Reshaping a nanobody against a ribonuclease P protein

The target is the protein component of ribonuclease P from a Chloroflexota bacterium: MQRHQRLRHRRDFAAVYGSGRSYARGPLALRIRSNPETNTPRYGFAVGKRLGGAVVRNRIKRRLRESARASGADGRVDIVVIARNGSQIASFIELRDGLLTLLARAGLLAGENE

The starting binder is a nanobody of 125 residues: QVQLQESGGGTVQPGGSLKLSCSAAPEIWDKIVSNGWFRQAPGQEREFVAGIKVADGRTYYADSVKGRFTISRDNAMNAVYLQMNSVKAEDTAVYYCAARAVVFTPRGYRFYYYWGQGTQVTVSS

Computed backbone of the complex, before any changes:
């Protein structure tokens, strides 16, 4: 994931948590806040300690970052991707499809009708 | 097999009310990004009636039904409704529900339209 696509500061995370819209499904949730200062989505990833040790949590983060990078999501938004119970045992494809579903429900996926 | 199913059609008096329901299969519900109602009268092309976007709940209506019809979603029931008030003879048609949903492929995703089979609404004295 490119550096300009990341939320890096605590205040940016706090702003998303404080006023963001929420979408949740199974092992994932999103908090999304409009940000006119960005031209493309910026991502933060929240993977709590209840999901496992550092190896497990880093694997979840890595999979979610790759899925977000590959999603093609668009919009002037800050997004926090939240891992929930079940994400530690989900397959890569299950996490990817879950993230894509939430991004679609949030109106952030542009696509062609087929 | 059946992903969307309409119910609630029937005969109603002019000026009366009728509520149509569209039940969505659980496997597509969470993937729906917008829902709509369309109708087709004999000898006419299918026309848009009402739509709703999942992301923000914004609704859209054909001019011929504005102020009389209301579209809504019920997440608990996996259902979409069309409340038809102050119905007129020209509202007589087969009503179809439709959903635009994300569909996954091995390499990504695309959007697909699902259609119900239709339910007849007849407005008669």
């Amino acid at each position: 994931m490119q550096r300009h696509q990341r939320l890096r500061h605590r205040r940016d995370f706090a702003a998303v948590y404080g006023s963001g819209r929420s979408y949740a499904r199974g092992p994932l949730a999103l908090r999304i806040r409009s940000n006119p200062e960005t031209n493309t989505p910026r991502y933060g990833f929240a993977v709590g300690k209840r999901l496992g040790g550092a190896v497990v949590r880093n694997r979840i983060k890595r999979r979610l970052r790759e899925s977000a990078r590959a999603s093609g999501a668009d919009g002037r938004v800050d997004i926090v991707v939240i891992a929930r119970n079940g994400s530690q045992i989900a397959s890569f494809i299950e996490l990817r499809d879950g993230l894509l579903t939430l991004l679609a429900r949030a109106g952030l996926l542009a696509g062609e009708n087929e | 097999q059946v992903q969307l199913q309409e119910s609630g059609g029937g005969t109603v008096q002019p000026g009366g009310s009728l509520k149509l329901s569209c039940s969505a299969a659980p496997e597509i519900w969470d993937k729906i990004v917008s829902n709509g109602w369309f109708r087709q009268a004999p000898g006419q092309e299918r026309e848009f009636v009402a739509g709703i976007k999942v992301a923000d709940g914004r609704t859209y209506y054909a001019d011929s039904v504005k102020g009389r019809f209301t579209i809504s979603r019920d997440n608990a029931m996996n259902a979409v409704y069309l409340q038809m008030n102050s119905v007129k003879a020209e509202d007589t048609a087969v009503y179809y529900c439709a959903a635009r949903a994300v569909v996954f492929t091995p390499r990504g995703y695309r959007f697909y339209y699902y259609w119900g089979q239709g339910t007849q609404v007849t407005v008669s004295s």

The target site combines a helical surface from Arg96 to Ala106, the loop after it out to Glu114, and a strand carrying Arg21, Tyr23 and Arg25. The binder's CDR1 and CDR2 loops meet the strand and the helix end, while CDR3 lies along the helix and loop. Numbering runs sequentially along each chain, not by an antibody scheme.

All structures and binding effects here are computed predictions, not experimental findings. Each round makes swaps in the binder and compares the result with the working design, the best so far.

Round 1. What does Val33→Asp/Arg110→Asn do? In CDR1, Val33 rests on target Ala104; in CDR3, Arg110 grazes target Glu112.

Prediction: The modelled interface deteriorates sharply, leaving no reliable pose. A charge against alanine's methyl group may be costly, though the second swap could also contribute. The starting design stays.

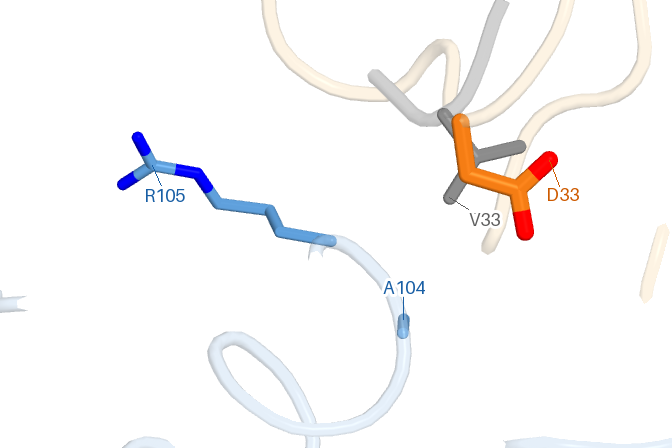
Val33→Asp near target Ala104 and Arg105, with the old side chain gray, the new one orange and target residues blue. Here and below, any dashes link polar atoms that lie close in one sampled model; the text counts only contacts that most of the models share.

Round 2. How does Val102→Ile/Pro106→Gly fare in CDR3? Val102 packs against target Ala104, and Pro106 brushes target Arg96.

Prediction: The pair outperforms in silico and becomes the working design. Ile102 reaches target Leu100 and Thr101 as well as Ala104, while Gly106 has no stable contact. Isoleucine's extra carbon plausibly fills space against the helix, although glycine's flexibility may matter too.

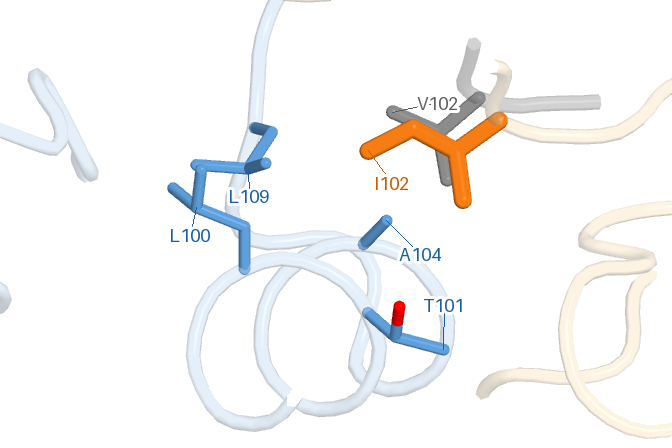
Val102→Ile beside target Leu100, Thr101, Ala104 and Leu109.

Round 3. What follows from Thr105→Pro/Tyr109→Ser/Phe111→Leu, all in CDR3? Thr105 has no lasting contact. Tyr109 lies on target Leu100 and Leu109 and hydrogen-bonds to the target's Ala110 backbone. Phe111 covers target Ala104 and Gly111.

Prediction: These swaps are expected to hurt badly and are dropped. No convincing pose remains, perhaps because two packing rings disappear while proline constrains the loop.

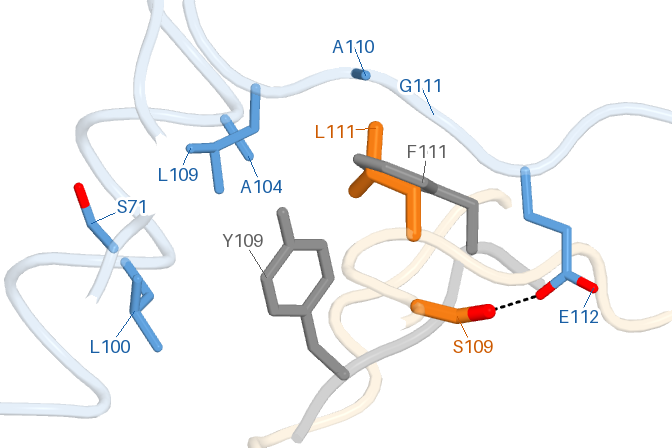
Phe111→Leu and Tyr109→Ser near target Leu100, Ala104, Leu109 and Gly111.

Round 4. What about Gly57→Asp/Phe104→Leu? Gly57 in CDR2 makes no steady contact, and Phe104 in CDR3 sits against target Asp97 and Leu100.

Prediction: The modelled interface improves, and both swaps are kept. Leu104 holds the same partners, so this spot apparently needs no ring. Asp57 lightly touches target Arg21, where a negative charge could be favorable. Either swap might explain the gain.

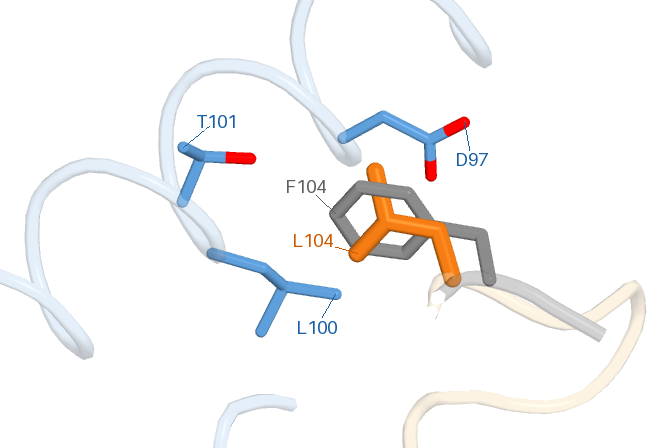
Phe104→Leu beside target Asp97, Leu100 and Thr101.

Round 5. How does Ala55→Thr/Asp56→Tyr/Tyr109→Phe compare? In CDR2, Ala55 packs on target Ala106 and uses its backbone to hydrogen-bond with target Arg21, Tyr23 and Arg105. Asp56 skims target Arg21, and Tyr109 bonds to the target's Ala110 backbone.

Prediction: The variant is predicted to diminish binding greatly and is set aside. Its placement is uncertain. Larger side chains may crowd CDR2, and phenylalanine lacks tyrosine's hydrogen-bonding hydroxyl.

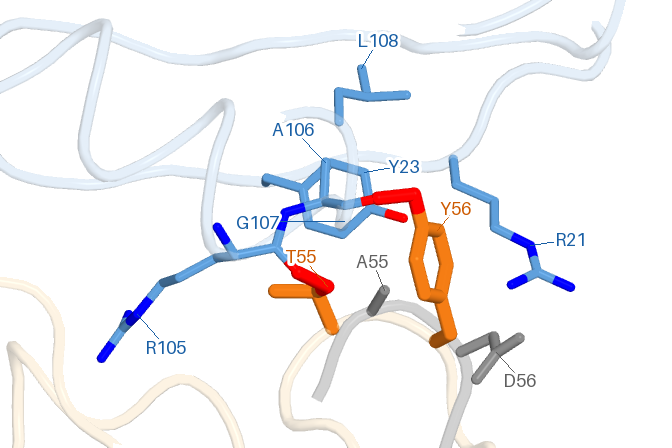
Ala55→Thr and Asp56→Tyr near target Arg21, Tyr23, Arg105 and Ala106.

Round 6. What happens with Ile102→Leu/Tyr112→Trp in CDR3? Ile102 fits against target Leu100, Thr101 and Ala104, and Tyr112 leans on target Glu114.

Prediction: The pair underperforms heavily in silico, with no dependable pose, and is discarded. Leucine branches farther from the backbone than isoleucine and may fit the helix poorly, but tryptophan's bulk could equally be responsible.

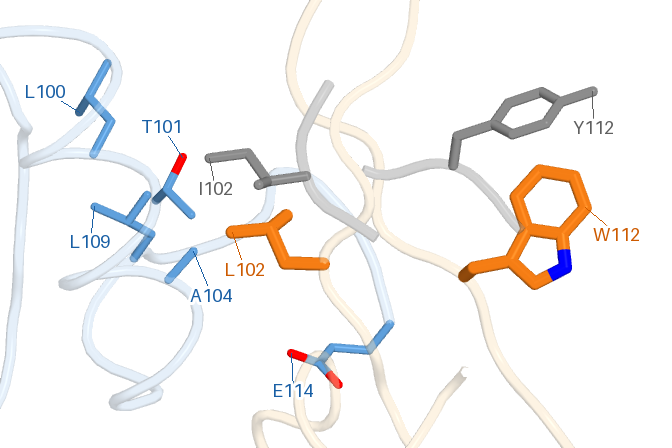
Ile102→Leu and Tyr112→Trp near target Leu100, Thr101, Ala104 and Glu114.

Round 7. Where does Ala55→Tyr/Gly106→Trp lead? Ala55 sits between the target's strand and helix end, and Gly106 now just reaches target Arg96.

Prediction: The swaps are expected to hurt, so neither is kept. Tyr55 packs on target Tyr23 and Ala106, and Trp106 makes a backbone hydrogen bond to target Arg96. However, position 55 loses its bonds to target Arg21 and Arg105, CDR3 loses bonds to the target's last residues, and the binder's framework Arg73 nears the like charge of target Arg105. The added bulk may shift the whole binder.

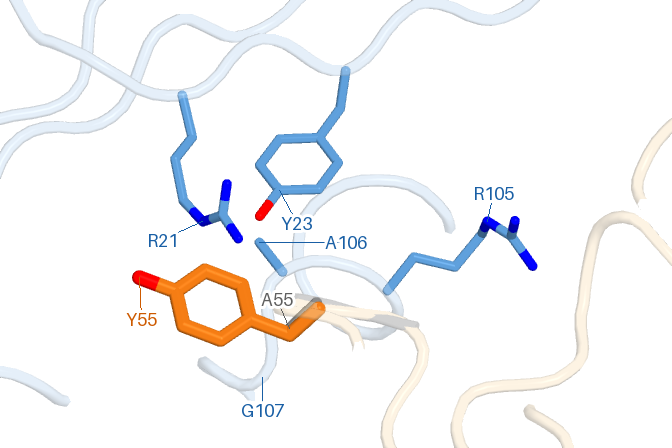
Ala55→Tyr among target Arg21, Tyr23, Arg105 and Ala106.

Round 8. What comes of Asn35→Asp/Val54→Ile/Gly106→Leu? Asn35 in CDR1 has no stable contact, Val54 in CDR2 grazes target Arg21 and Arg105, and Gly106 brushes target Arg96.

Prediction: The trio is predicted to boost binding and becomes the working design. Asp35 stays off the target, Ile54 keeps the same light contacts, and Leu106 forms a backbone hydrogen bond to target Arg96. Binder Trp29, Asp30 and Ile32 gain backbone bonds to target Arg105. CDR1 may be better seated, though no single swap can be credited.

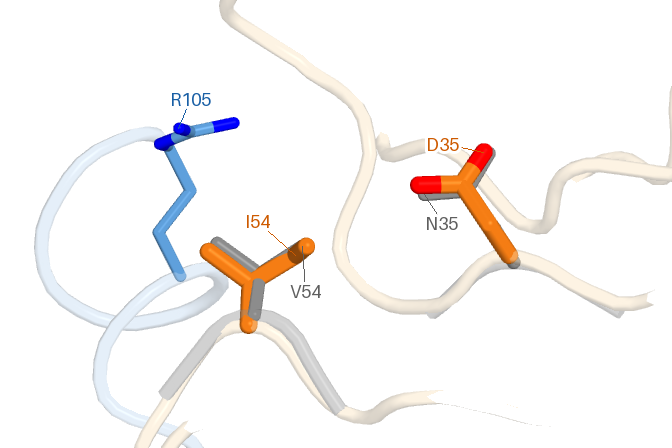
Val54→Ile and Asn35→Asp, shown with target Arg105.

Round 9. What is the effect of Lys31→Ser/Ile32→Asp/Thr105→Trp? In CDR1, Lys31 lies near the like charge of target Arg25. The backbones of Ile32 and Thr105 bond to target Arg105 and Arg96, respectively.

Prediction: The modelled interface deteriorates severely, and the swaps are dropped. No trustworthy pose emerges. Any relief of repulsion may be outweighed by a charged residue unsettling CDR1 or a large ring distorting CDR3.

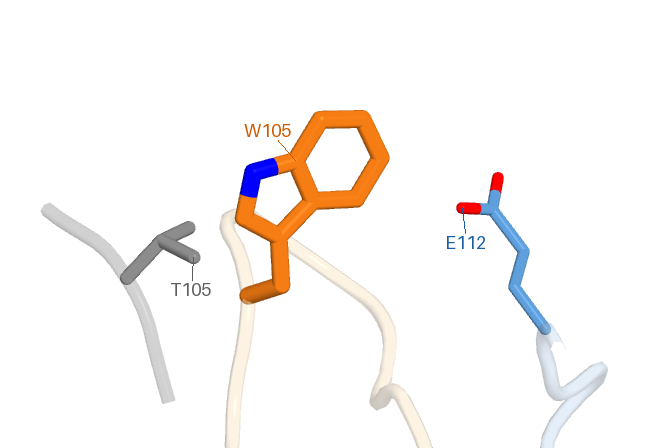
Thr105→Trp, shown with target Glu112.

Round 10. How does Ile54→Asn/Leu106→Ser perform? Ile54 lightly touches target Arg21 and Arg105, and Leu106 bonds through its backbone to target Arg96.

Prediction: It underperforms by a wide margin in silico and is not kept. The model cannot place it with confidence. The old contacts explain little, but these nonpolar side chains may support the shapes of their loops.

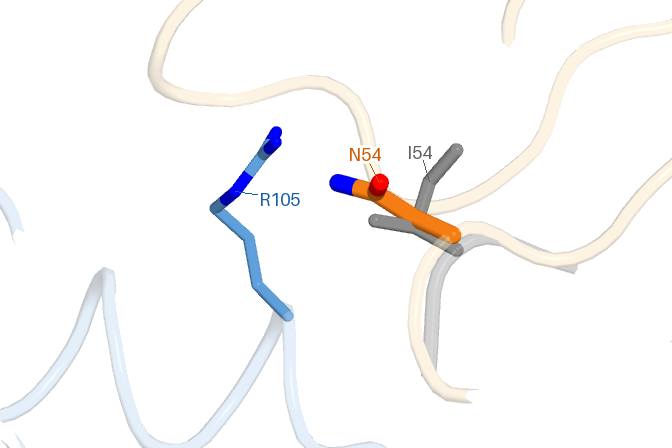
Ile54→Asn near target Arg105, with the variant laid onto the earlier design's pose.

Round 11. What does Tyr109→Phe/Arg110→Pro change? Tyr109 packs on target Leu100 and Leu109 and bonds to the target's Ala110 backbone. Arg110 lies against target Glu114 and bonds to its backbone.

Prediction: The pair is predicted to diminish binding, so the working design stands. Phe109 keeps both leucines and adds target Ser71, but loses the hydrogen bond, while Pro110 has no steady contact. Binder Ile102 also loses target Thr101, and Leu106 its bond to target Arg96. CDR3 seems to loosen without those polar anchors.

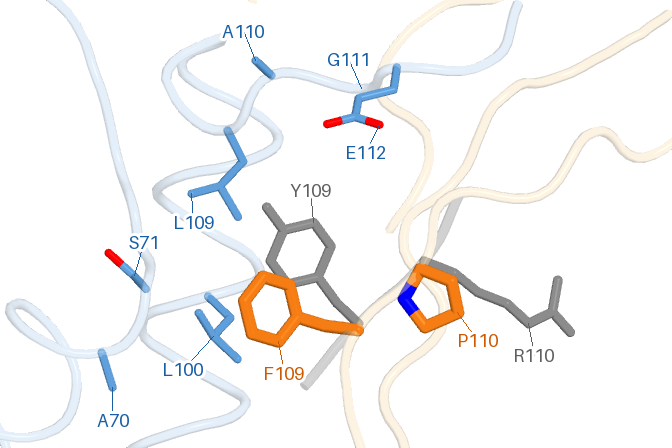
Tyr109→Phe and Arg110→Pro near target Ser71, Leu100, Leu109 and Ala110.

Round 12. And Asp57→Ser/Leu104→Met/Tyr109→Phe? Asp57 skims target Arg21, Leu104 rests on target Asp97 and Leu100, and Tyr109 combines leucine packing with its bond to target Ala110.

Prediction: The modelled interface deteriorates, and none is carried forward. Met104 adds target Thr101, but Ser57 loses contact, and binder Thr105 and Leu106 lose their bonds to target Arg96. Phe109 again packs without bonding, which suggests the hydroxyl matters, although it is never removed alone.

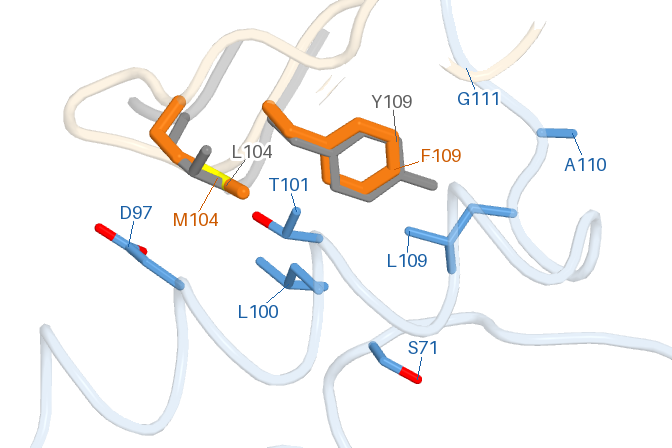
Tyr109→Phe and Leu104→Met near target Asp97, Leu100, Thr101, Leu109 and Ala110.

Round 13. What results from Ile102→Thr/Phe111→Asn? Ile102 packs on the target helix. Phe111 covers target Ala104, Leu109 and Gly111, with backbone-to-backbone bonds to target Glu112 and Glu114.

Prediction: This is expected to hurt greatly and is discarded. No credible pose survives, probably because smaller polar side chains cover this nonpolar patch poorly.

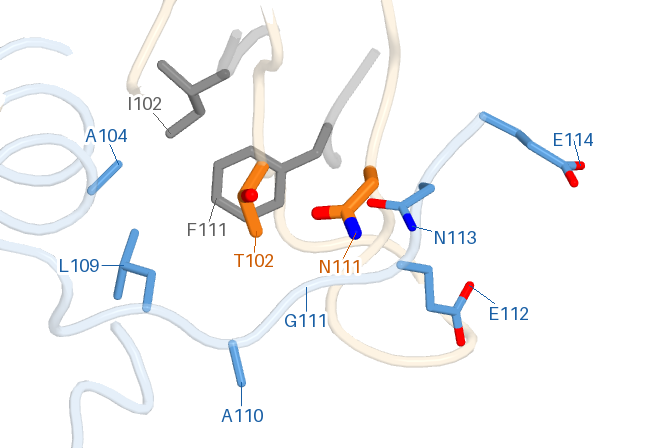
Phe111→Asn and Ile102→Thr near target Ala104, Leu109 and Gly111, with the variant laid onto the earlier design's pose.

Round 14. How does Thr105→Leu/Tyr109→Gly turn out? Thr105 makes a backbone bond to target Arg96, while Tyr109 engages target Leu100, Leu109 and Ala110.

Prediction: The variant underperforms in silico and is dropped. Leu105 preserves the backbone bond, but Gly109 only grazes target Leu100. Losing the tyrosine's packing and hydrogen bond is the likelier cause.

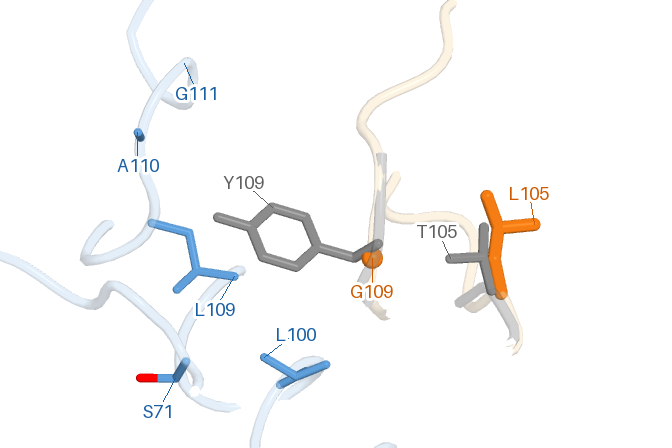
Tyr109→Gly and Thr105→Leu near target Leu100, Leu109 and Ala110.

Round 15. What about Ile102→Tyr/Tyr113→Phe in CDR3? Ile102 contacts target Leu100, Thr101 and Ala104, and Tyr113 lies against target Asn113.

Prediction: A steep drop in binding is predicted, with no reliable pose, so the working design remains. A ring may be too large for the space at position 102, though the hydroxyl lost at 113 could contribute.

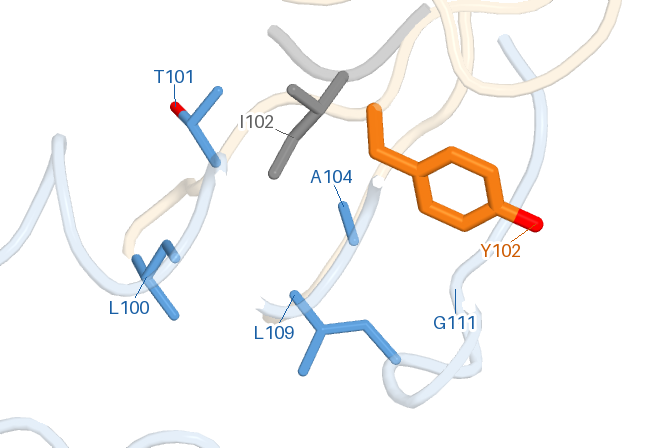
Ile102→Tyr near target Leu100, Thr101 and Ala104, with the variant laid onto the earlier design's pose.

Round 16. What does Ile54→Ser/Asp56→His do to CDR2? Both old residues brush target Arg21, and Ile54 also reaches target Arg105.

Prediction: The modelled interface deteriorates drastically, and the pair is set aside. Ser54 grazes only target Arg105, and His56 skims target Arg21 and Tyr23. Binder Trp29 and Ile32 lose their bonds to target Arg105, and Ala55 its bond to target Arg21. Ile54 may brace neighboring backbones, and aspartate's charge may suit this arginine-rich area.

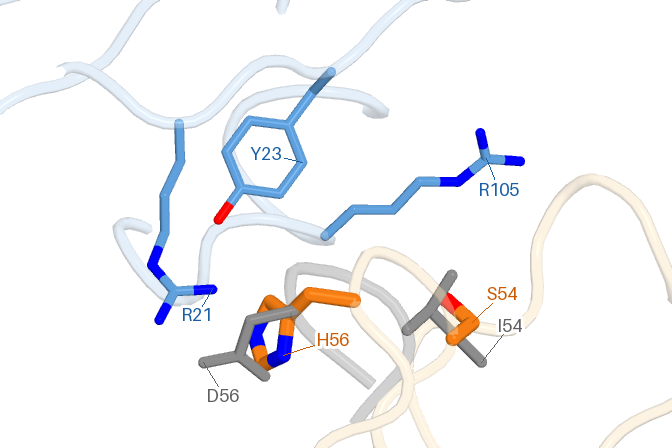
Asp56→His and Ile54→Ser near target Arg21, Tyr23 and Arg105, with the old binder laid onto the new pose.

Round 17. How does Asp30→Thr/Tyr109→Thr fare? In CDR1, Asp30 packs and forms a salt bridge with target Arg25, and its backbone bonds to target Arg105. Tyr109 holds target Leu100, Leu109 and Ala110.

Prediction: The swaps are expected to hurt severely and are not kept. The pose becomes uncertain, plausibly because threonine replaces neither the charge at one end of the site nor the ring at the other.

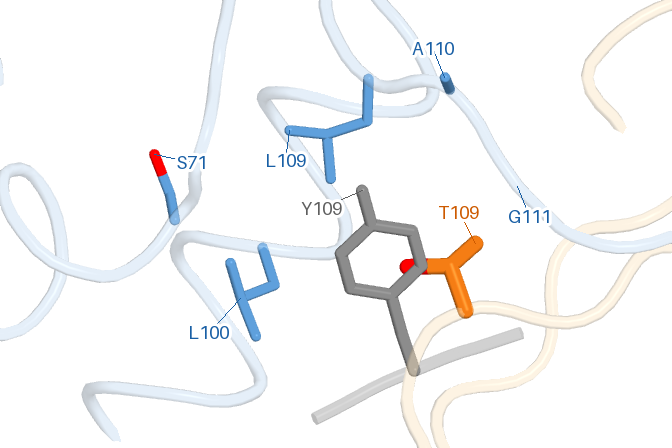
Tyr109→Thr near target Leu100, Leu109 and Ala110.

The best design overall comes from round 8 and carries Asn35→Asp/Val54→Ile/Gly57→Asp/Val102→Ile/Phe104→Leu/Pro106→Leu. It far outperforms the start in silico, and its interface is predicted with confidence.

Its sequence is: QVQLQESGGGTVQPGGSLKLSCSAAPEIWDKIVSDGWFRQAPGQEREFVAGIKIADDRTYYADSVKGRFTISRDNAMNAVYLQMNSVKAEDTAVYYCAARAIVLTLRGYRFYYYWGQGTQVTVSS

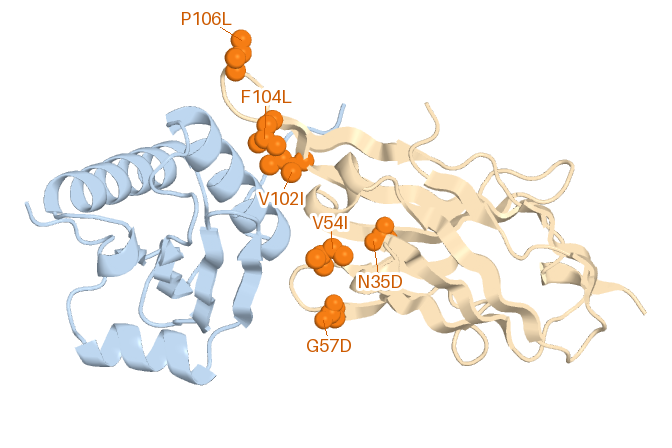
The final complex, with the target pale blue, the binder pale orange and side chains that differ from the start as orange spheres.

The predictions favor closely fitted nonpolar packing on the target's Leu100, Thr101, Ala104 and Leu109. On the binder, that means valine at 33, isoleucine at 102, leucine at 104, phenylalanine at 111, and tyrosine at 109, whose hydroxyl can also bond to the target backbone.

Around that patch, they favor backbone hydrogen bonds from CDR1 and a small Ala55 to target Arg105, and from binder positions 105 and 106 to target Arg96, with nonpolar side chains at 54 and 106 as likely support. Acidic binder residues at 30, 56 and 57 appear to suit target Arg25 and Arg21, while binder Arg110 holds the target's tail.

The predictions argue against polar replacements at 33, 54, 102 and 111, extra bulk at 55, a differently branched or aromatic residue at 102, and giving up Tyr109. Because every round combines swaps, each single-position preference remains an inference.